Tuning a nanobody against a DUF4377 domain protein

The target is a DUF4377 domain-containing protein from Leeuwenhoekiella: MKHILTLVLLCICLFSCTNDDDEDSQTVNLKVNHYRNTGVGEGQYLTLLIQEEEAIGSSEWSRLYRPIEDFNYVPGKIYDLTVEKMKVKNPPADGSSIRYKLIRINNTEDVDADTTFEIDLKSHGNNFVRLDSGFSILNEIEIDCNLLCDEMTQKLETQDRVIGNFKHAFPNGIVLLAIN

The starting binder is a 125-residue nanobody: QVQLVETGGGLVQTGGSLRLSCKASGRTSFLFIMGWFRQAPGKERDFVAKIRLSSGSTTYADSVKGRFTISRDNASNMVYLLMNNLKPEDTAVYYCAASDGGYGGLLDPEDYLYWGQGTQVTVSS

Folding the sequences together gives this model.
Amino acid sequence: MKHILTLVLLCICLFSCTNDDDEDSQTVNLKVNHYRNTGVGEGQYLTLLIQEEEAIGSSEWSRLYRPIEDFNYVPGKIYDLTVEKMKVKNPPADGSSIRYKLIRINNTEDVDADTTFEIDLKSHGNNFVRLDSGFSILNEIEIDCNLLCDEMTQKLETQDRVIGNFKHAFPNGIVLLAIN
Amino acid sequence: QVQLVETGGGLVQTGGSLRLSCKASGRTSFLFIMGWFRQAPGKERDFVAKIRLSSGSTTYADSVKGRFTISRDNASNMVYLLMNNLKPEDTAVYYCAASDGGYGGLLDPEDYLYWGQGTQVTVSS
Repeated sequence: MKHILTLVLLCICLFSCTNDDDEDSQTVNLKVNHYRNTGVGEGQYLTLLIQEEEAIGSSEWSRLYRPIEDFNYVPGKIYDLTVEKMKVKNPPADGSSIRYKLIRINNTEDVDADTTFEIDLKSHGNNFVRLDSGFSILNEIEIDCNLLCDEMTQKLETQDRVIGNFKHAFPNGIVLLAIN
Repeated sequence: QVQLVETGGGLVQTGGSLRLSCKASGRTSFLFIMGWFRQAPGKERDFVAKIRLSSGSTTYADSVKGRFTISRDNASNMVYLLMNNLKPEDTAVYYCAASDGGYGGLLDPEDYLYWGQGTQVTVSS
């Protein structure tokens, strides 16, 4: 009686434990940059900029096209995270086969309000700038183009790649400082 | 993590050939794509070729189509770039790059997570 009940409980626990996705799951450290960039997949995206493991502290950043699950990104902060890295069983055609899920935030650092950064406004035949009630990147990040609005529009019409230099305009905007 | 090491660079005459090799080591089971970029002096890294590791599907920059061939050997974690009919404008440092997913068109350096240190290819007139 007691041995049979113990075996049933072990089977139930084993059954519950077999529903993990750990065949190619691992824990990794990520650094997440204080601004997002644009990218082209099967459409146009705002991407996080990340450094994984040995890349942390380098001058190179990588685009992440999917959100980090359970992570609430706030622009203007550099994050040090521990995440679970998991394979997606049926990835979309653009080859996105990895998901990240937040385990913990190890550190958060606010950047200075005058910190500058570059965003691709146009690349690979894709114009990321929208004009509706104002200029924005993909209707998500408001652009204050100040005295540069006409120059920005002209370069978006005439150049294959356009890079804007910005600073933050919290909570959810950016100020255009220069165009290349 | 993942380390990439390129070999096979060197000096070659116009019209000649080279084969570059890239060995991936470390936690390679997550890799789904590998590719090659090149950087001429004073220029940005430009896409050359990529290969999906599971399917073998390839993509090439227009400037190298018909001359360069990317291939893989999954058992050895190797990717190769066979460069035929080389031209002086192919002179650059060639970088191996790899991604383990979650990235878009994979035509930009920022779409790749892992990089090698590069190997010089010089094509003389």

Residues are numbered sequentially along each chain, not by an antibody scheme. The site spans several target strands and loops. The nanobody's CDR1 lies against target D24, Q26 and K87, while CDR3 reaches from target K85 and I98 across to R63, Y65, V40 and H124. All structures and binding effects here are computed, not measured.

By the model's reckoning, the L107→Q variant is a weaker binder than the starting design. Leucine at this CDR3 position rests against target H124, and with glutamine the model cannot place the binder reliably. A polar amide is probably a poorer partner for the histidine ring.

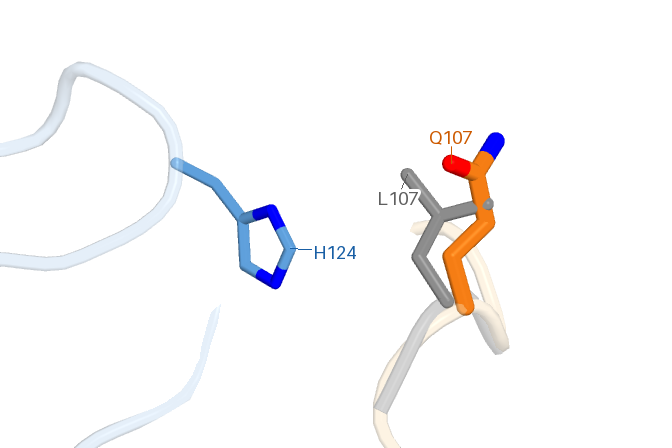
L107→Q laid onto the earlier pose, with the old side chain in gray, the new one in orange and target H124 in blue. Each close-up shows one of several predicted models, with close polar atoms joined by dashes; the text goes by what most predictions agree on, which may be fewer bonds.

The G101→E + E110→L variant gains a great deal of predicted affinity. Binder G101 only grazes the target, whereas glutamate hydrogen-bonds to target S96 and S97 and lies against I98. Binder E110 forms a salt bridge with target R63 but also sits near the negative D120. Leucine keeps the backbone hydrogen bond to R63 and packs against it and target W61. New contacts and less repulsion may both help, though their shares cannot be separated. Both changes carry forward.

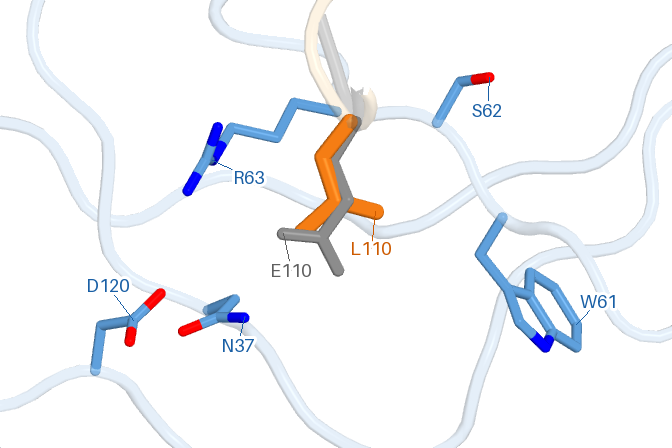
E110→L among target N37, W61, S62, R63 and D120.

Y112→L, set against the best design so far, is predicted to be weaker. This CDR3 residue bonds to target S62 through its backbone, as leucine still does. But the pose shifts, and binder F32 loses contact with target P91 and S97. The ring may help position the binder.

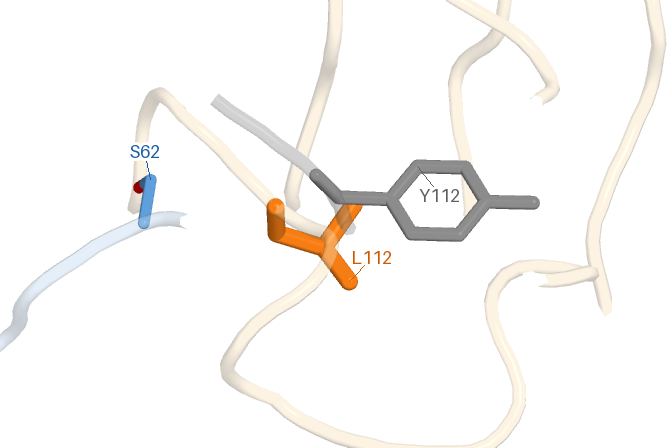
Y112→L beside target S62.

The model rates D111→E a far weaker binder than the best design so far. In CDR3, D111 makes a salt bridge with target R63 and a hydrogen bond to target Y65. Glutamate keeps the charge, yet no dependable pose emerges. Its extra carbon may carry the acid group too far to serve both partners.

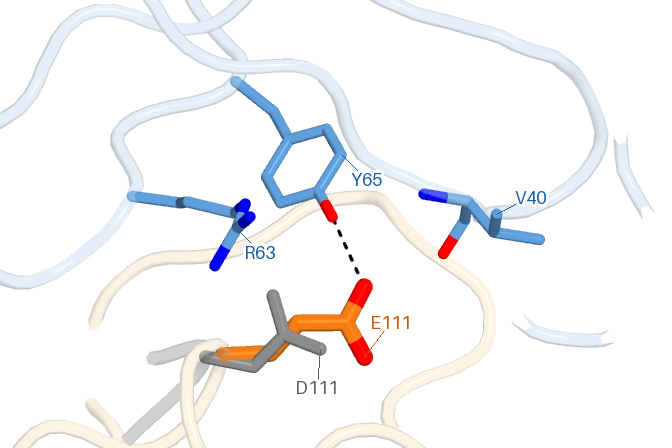
D111→E with target V40, R63 and Y65.

The S29→W variant loses much of its predicted affinity. This CDR1 serine hydrogen-bonds to the backbone of target E23. Tryptophan trades that bond for packing along target E23 to S25 and K87, but the binder moves, and its F30 loses contact with target S25, M86 and K87. The large ring seems to make its contacts at its neighbor's expense.

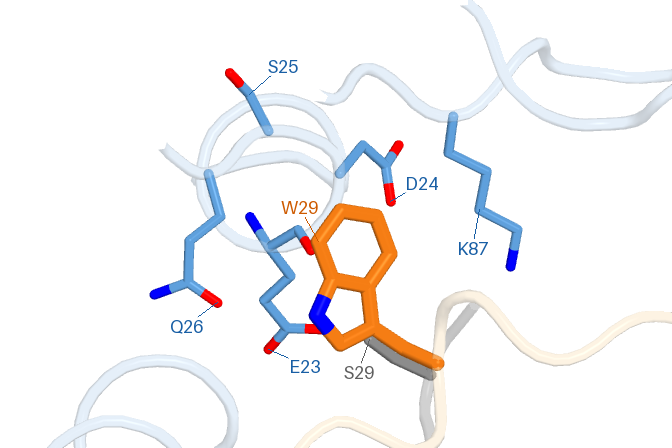
S29→W beside target E23 to Q26 and K87.

Y112→F versus the best design so far: about equivalent in the model. The backbone bond to target S62 stays. Elsewhere, binder Y103 picks up target E42, while binder D108 lets go of target H124. Together with the leucine result, this suggests that the ring matters more than its hydroxyl. With no clear gain, tyrosine stays.

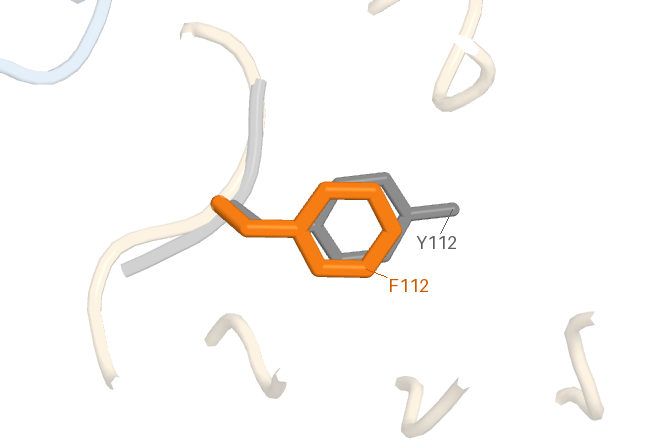
Y112→F, with no target residue near enough to draw.

By the model's reckoning, R27→T + D111→E binds far more weakly than the best design so far. In CDR1, R27 lies against target Q26 and hydrogen-bonds to it, which may be beyond threonine's reach. The variant has no reliable pose, but D111→E alone already has that effect, so the threonine cannot be judged.

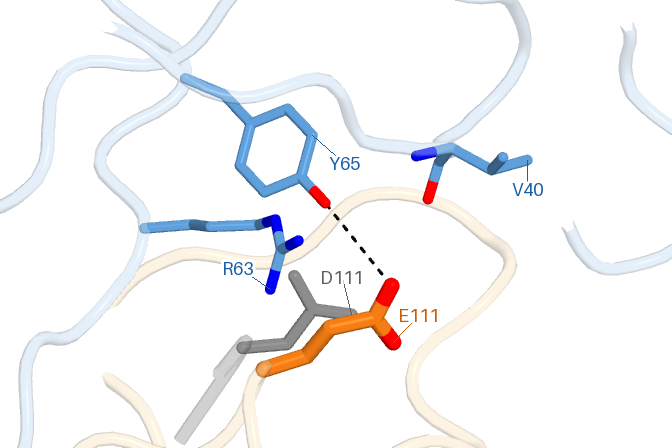
The D111→E half of the pair, with target V40, R63 and Y65.

The L106→Y variant gains predicted affinity. Neither residue at this CDR3 position makes steady contact with the target. Farther away, binder F30 moves onto target I98 and off S25 and Q26, and binder F32 leaves target P91. These contacts do not explain the gain, which may come from an effect on loop shape. L106→Y joins the best design so far.

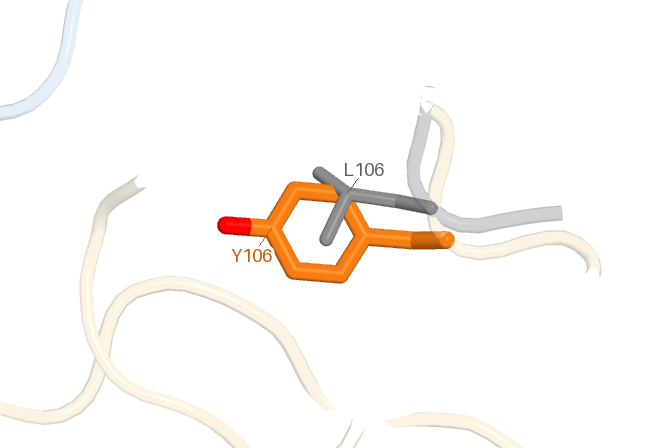
L106→Y, with no target residue close enough to show.

F30→Y + D111→S, compared with the best design so far, is computed to be far weaker. Binder F30 sits among target D24, K85, K87 and I98, where tyrosine must fit an added hydroxyl. Serine at 111 removes the charge that pairs with target R63. The pose becomes uncertain, and either change could be responsible.

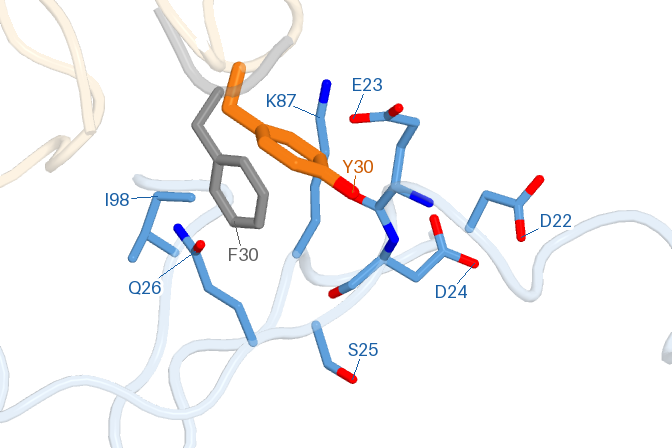
F30→Y laid onto the earlier pose, near target D22 to Q26, K87 and I98.

The model finds D100→F + Y112→N a far weaker binder than the best design so far. In CDR3, D100 forms a salt bridge with target K85, despite lying near the like-charged E52. Phenylalanine cannot make that bridge, and asparagine removes the ring from the residue that bonds to target S62. No trustworthy pose results, and both losses may contribute.

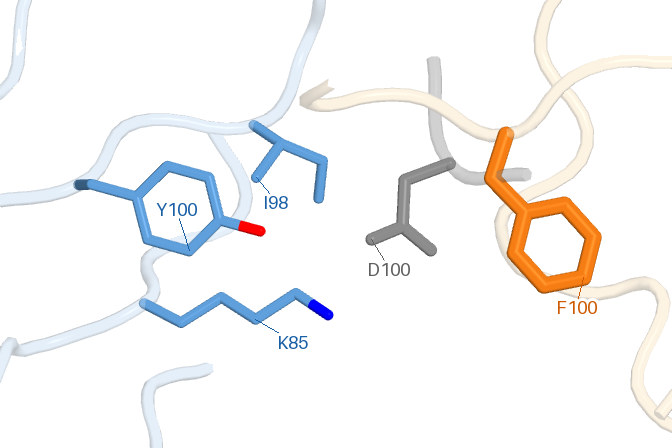
D100→F with target K85, I98 and Y100.

The G104→Y variant suffers a large drop in predicted affinity. This CDR3 glycine just brushes target V40, G41 and Y65. Tyrosine presses against G41, but neighboring binder G105 loses its backbone hydrogen bond with V40. The loop probably needs glycine's small size or flexibility here.

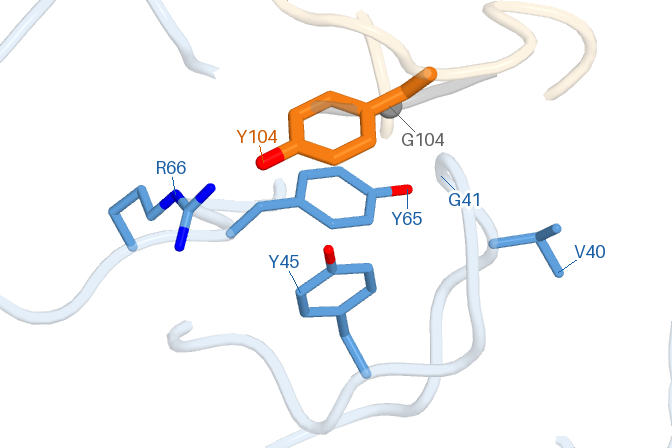
G104→Y among target V40, G41, Y45, Y65 and R66.

L110→W + Y112→L versus the best design so far: predicted to be far weaker. The binder adopts a different pose. Its residue 110 leaves target W61 and R63 for G41, and residue 112 loses target S62. Tryptophan may be too bulky for leucine's spot, but Y112→L is unfavorable by itself, so the blame may be shared.

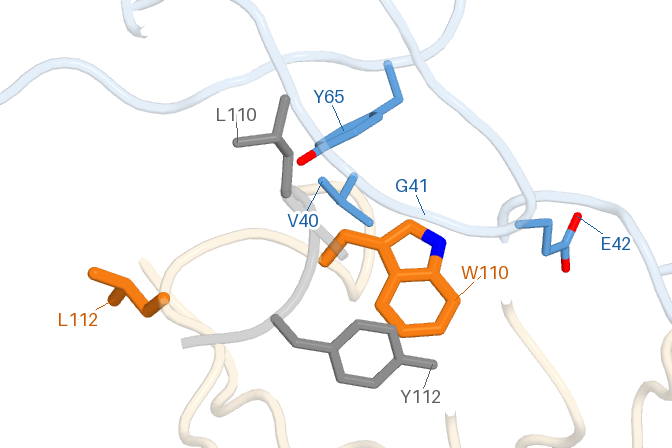
L110→W + Y112→L, with the old binder laid onto the new pose near target V40, G41, E42 and Y65.

By the model's reckoning, D100→Y is a far weaker binder than the best design so far. It removes the acid that pairs with target K85, and the model no longer settles on a pose. With no second change involved, this suggests that losing the salt bridge, adding bulk, or both outweigh any relief from repulsion by target E52.

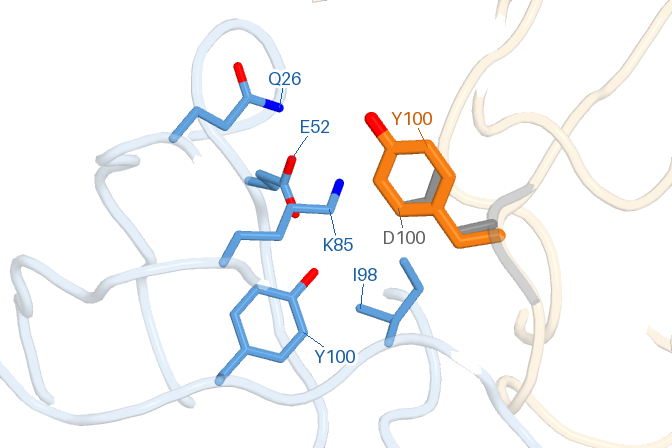
D100→Y laid onto the earlier pose, with the target's Q26, E52, K85, I98 and Y100.

The Y103→F + G105→D variant loses a great deal of modeled affinity. In CDR3, Y103 lies against target Y45, Y65, G95 and S96, while G105 bonds backbone to backbone with target V40. The variant cannot be placed with confidence. A charge beside the greasy valine may be costly, though the lost hydroxyl could also matter.

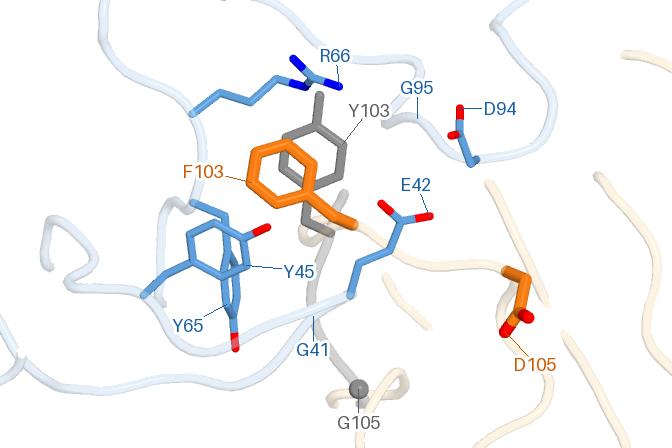
Y103→F + G105→D near target G41, E42, Y45, Y65, R66, D94 and G95.

G105→L, set against the best design so far, is predicted to be far stronger. Leucine keeps glycine's backbone bond with target V40 and adds packing against both V40 and target H124. Elsewhere, binder S29 trades a hydrogen bond with target K87 for one with D24, and binder Y114 gains one with target E52. The leucine likely fills a space that glycine leaves open, and the change is kept.

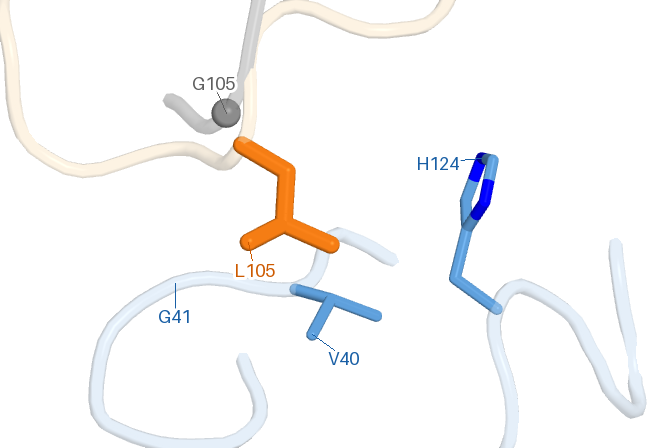
G105→L with target V40, G41 and H124.

The best design overall carries G101→E + G105→L + L106→Y + E110→L and is predicted to bind far more strongly than the start, with a confidently modeled interface: QVQLVETGGGLVQTGGSLRLSCKASGRTSFLFIMGWFRQAPGKERDFVAKIRLSSGSTTYADSVKGRFTISRDNASNMVYLLMNNLKPEDTAVYYCAASDEGYGLYLDPLDYLYWGQGTQVTVSS

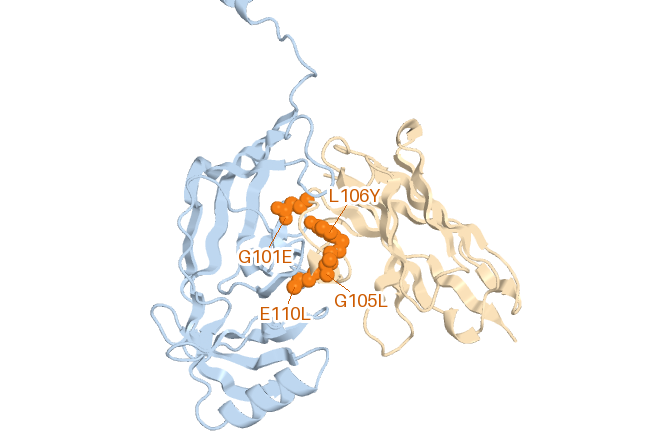
The final complex, with the target pale blue, the binder pale orange and the changed side chains as orange spheres.

The predictions favor a binder whose CDR3 combines well-placed acids with moderately sized hydrophobic side chains. Aspartates at 100 and 111 pair with target K85 and R63. Leucines at 105 and 107 cover the target's V40 and H124 patch. A leucine at 110, against target W61 and R63, is favored together with a glutamate at 101, which in the final model hydrogen-bonds to the backbone of target Y65 and R66. In support, the model prefers tyrosine at 106, an aromatic ring at 112, and CDR1's F30 left seated near target K87 and I98.

The predictions argue against large rings at binder positions 29, 100 and 104, a polar glutamine at 107, and even a slightly longer acid at 111. Added bulk fares best where it preserves the backbone hydrogen bonds to target V40 and R63 and leaves the binder's pose intact.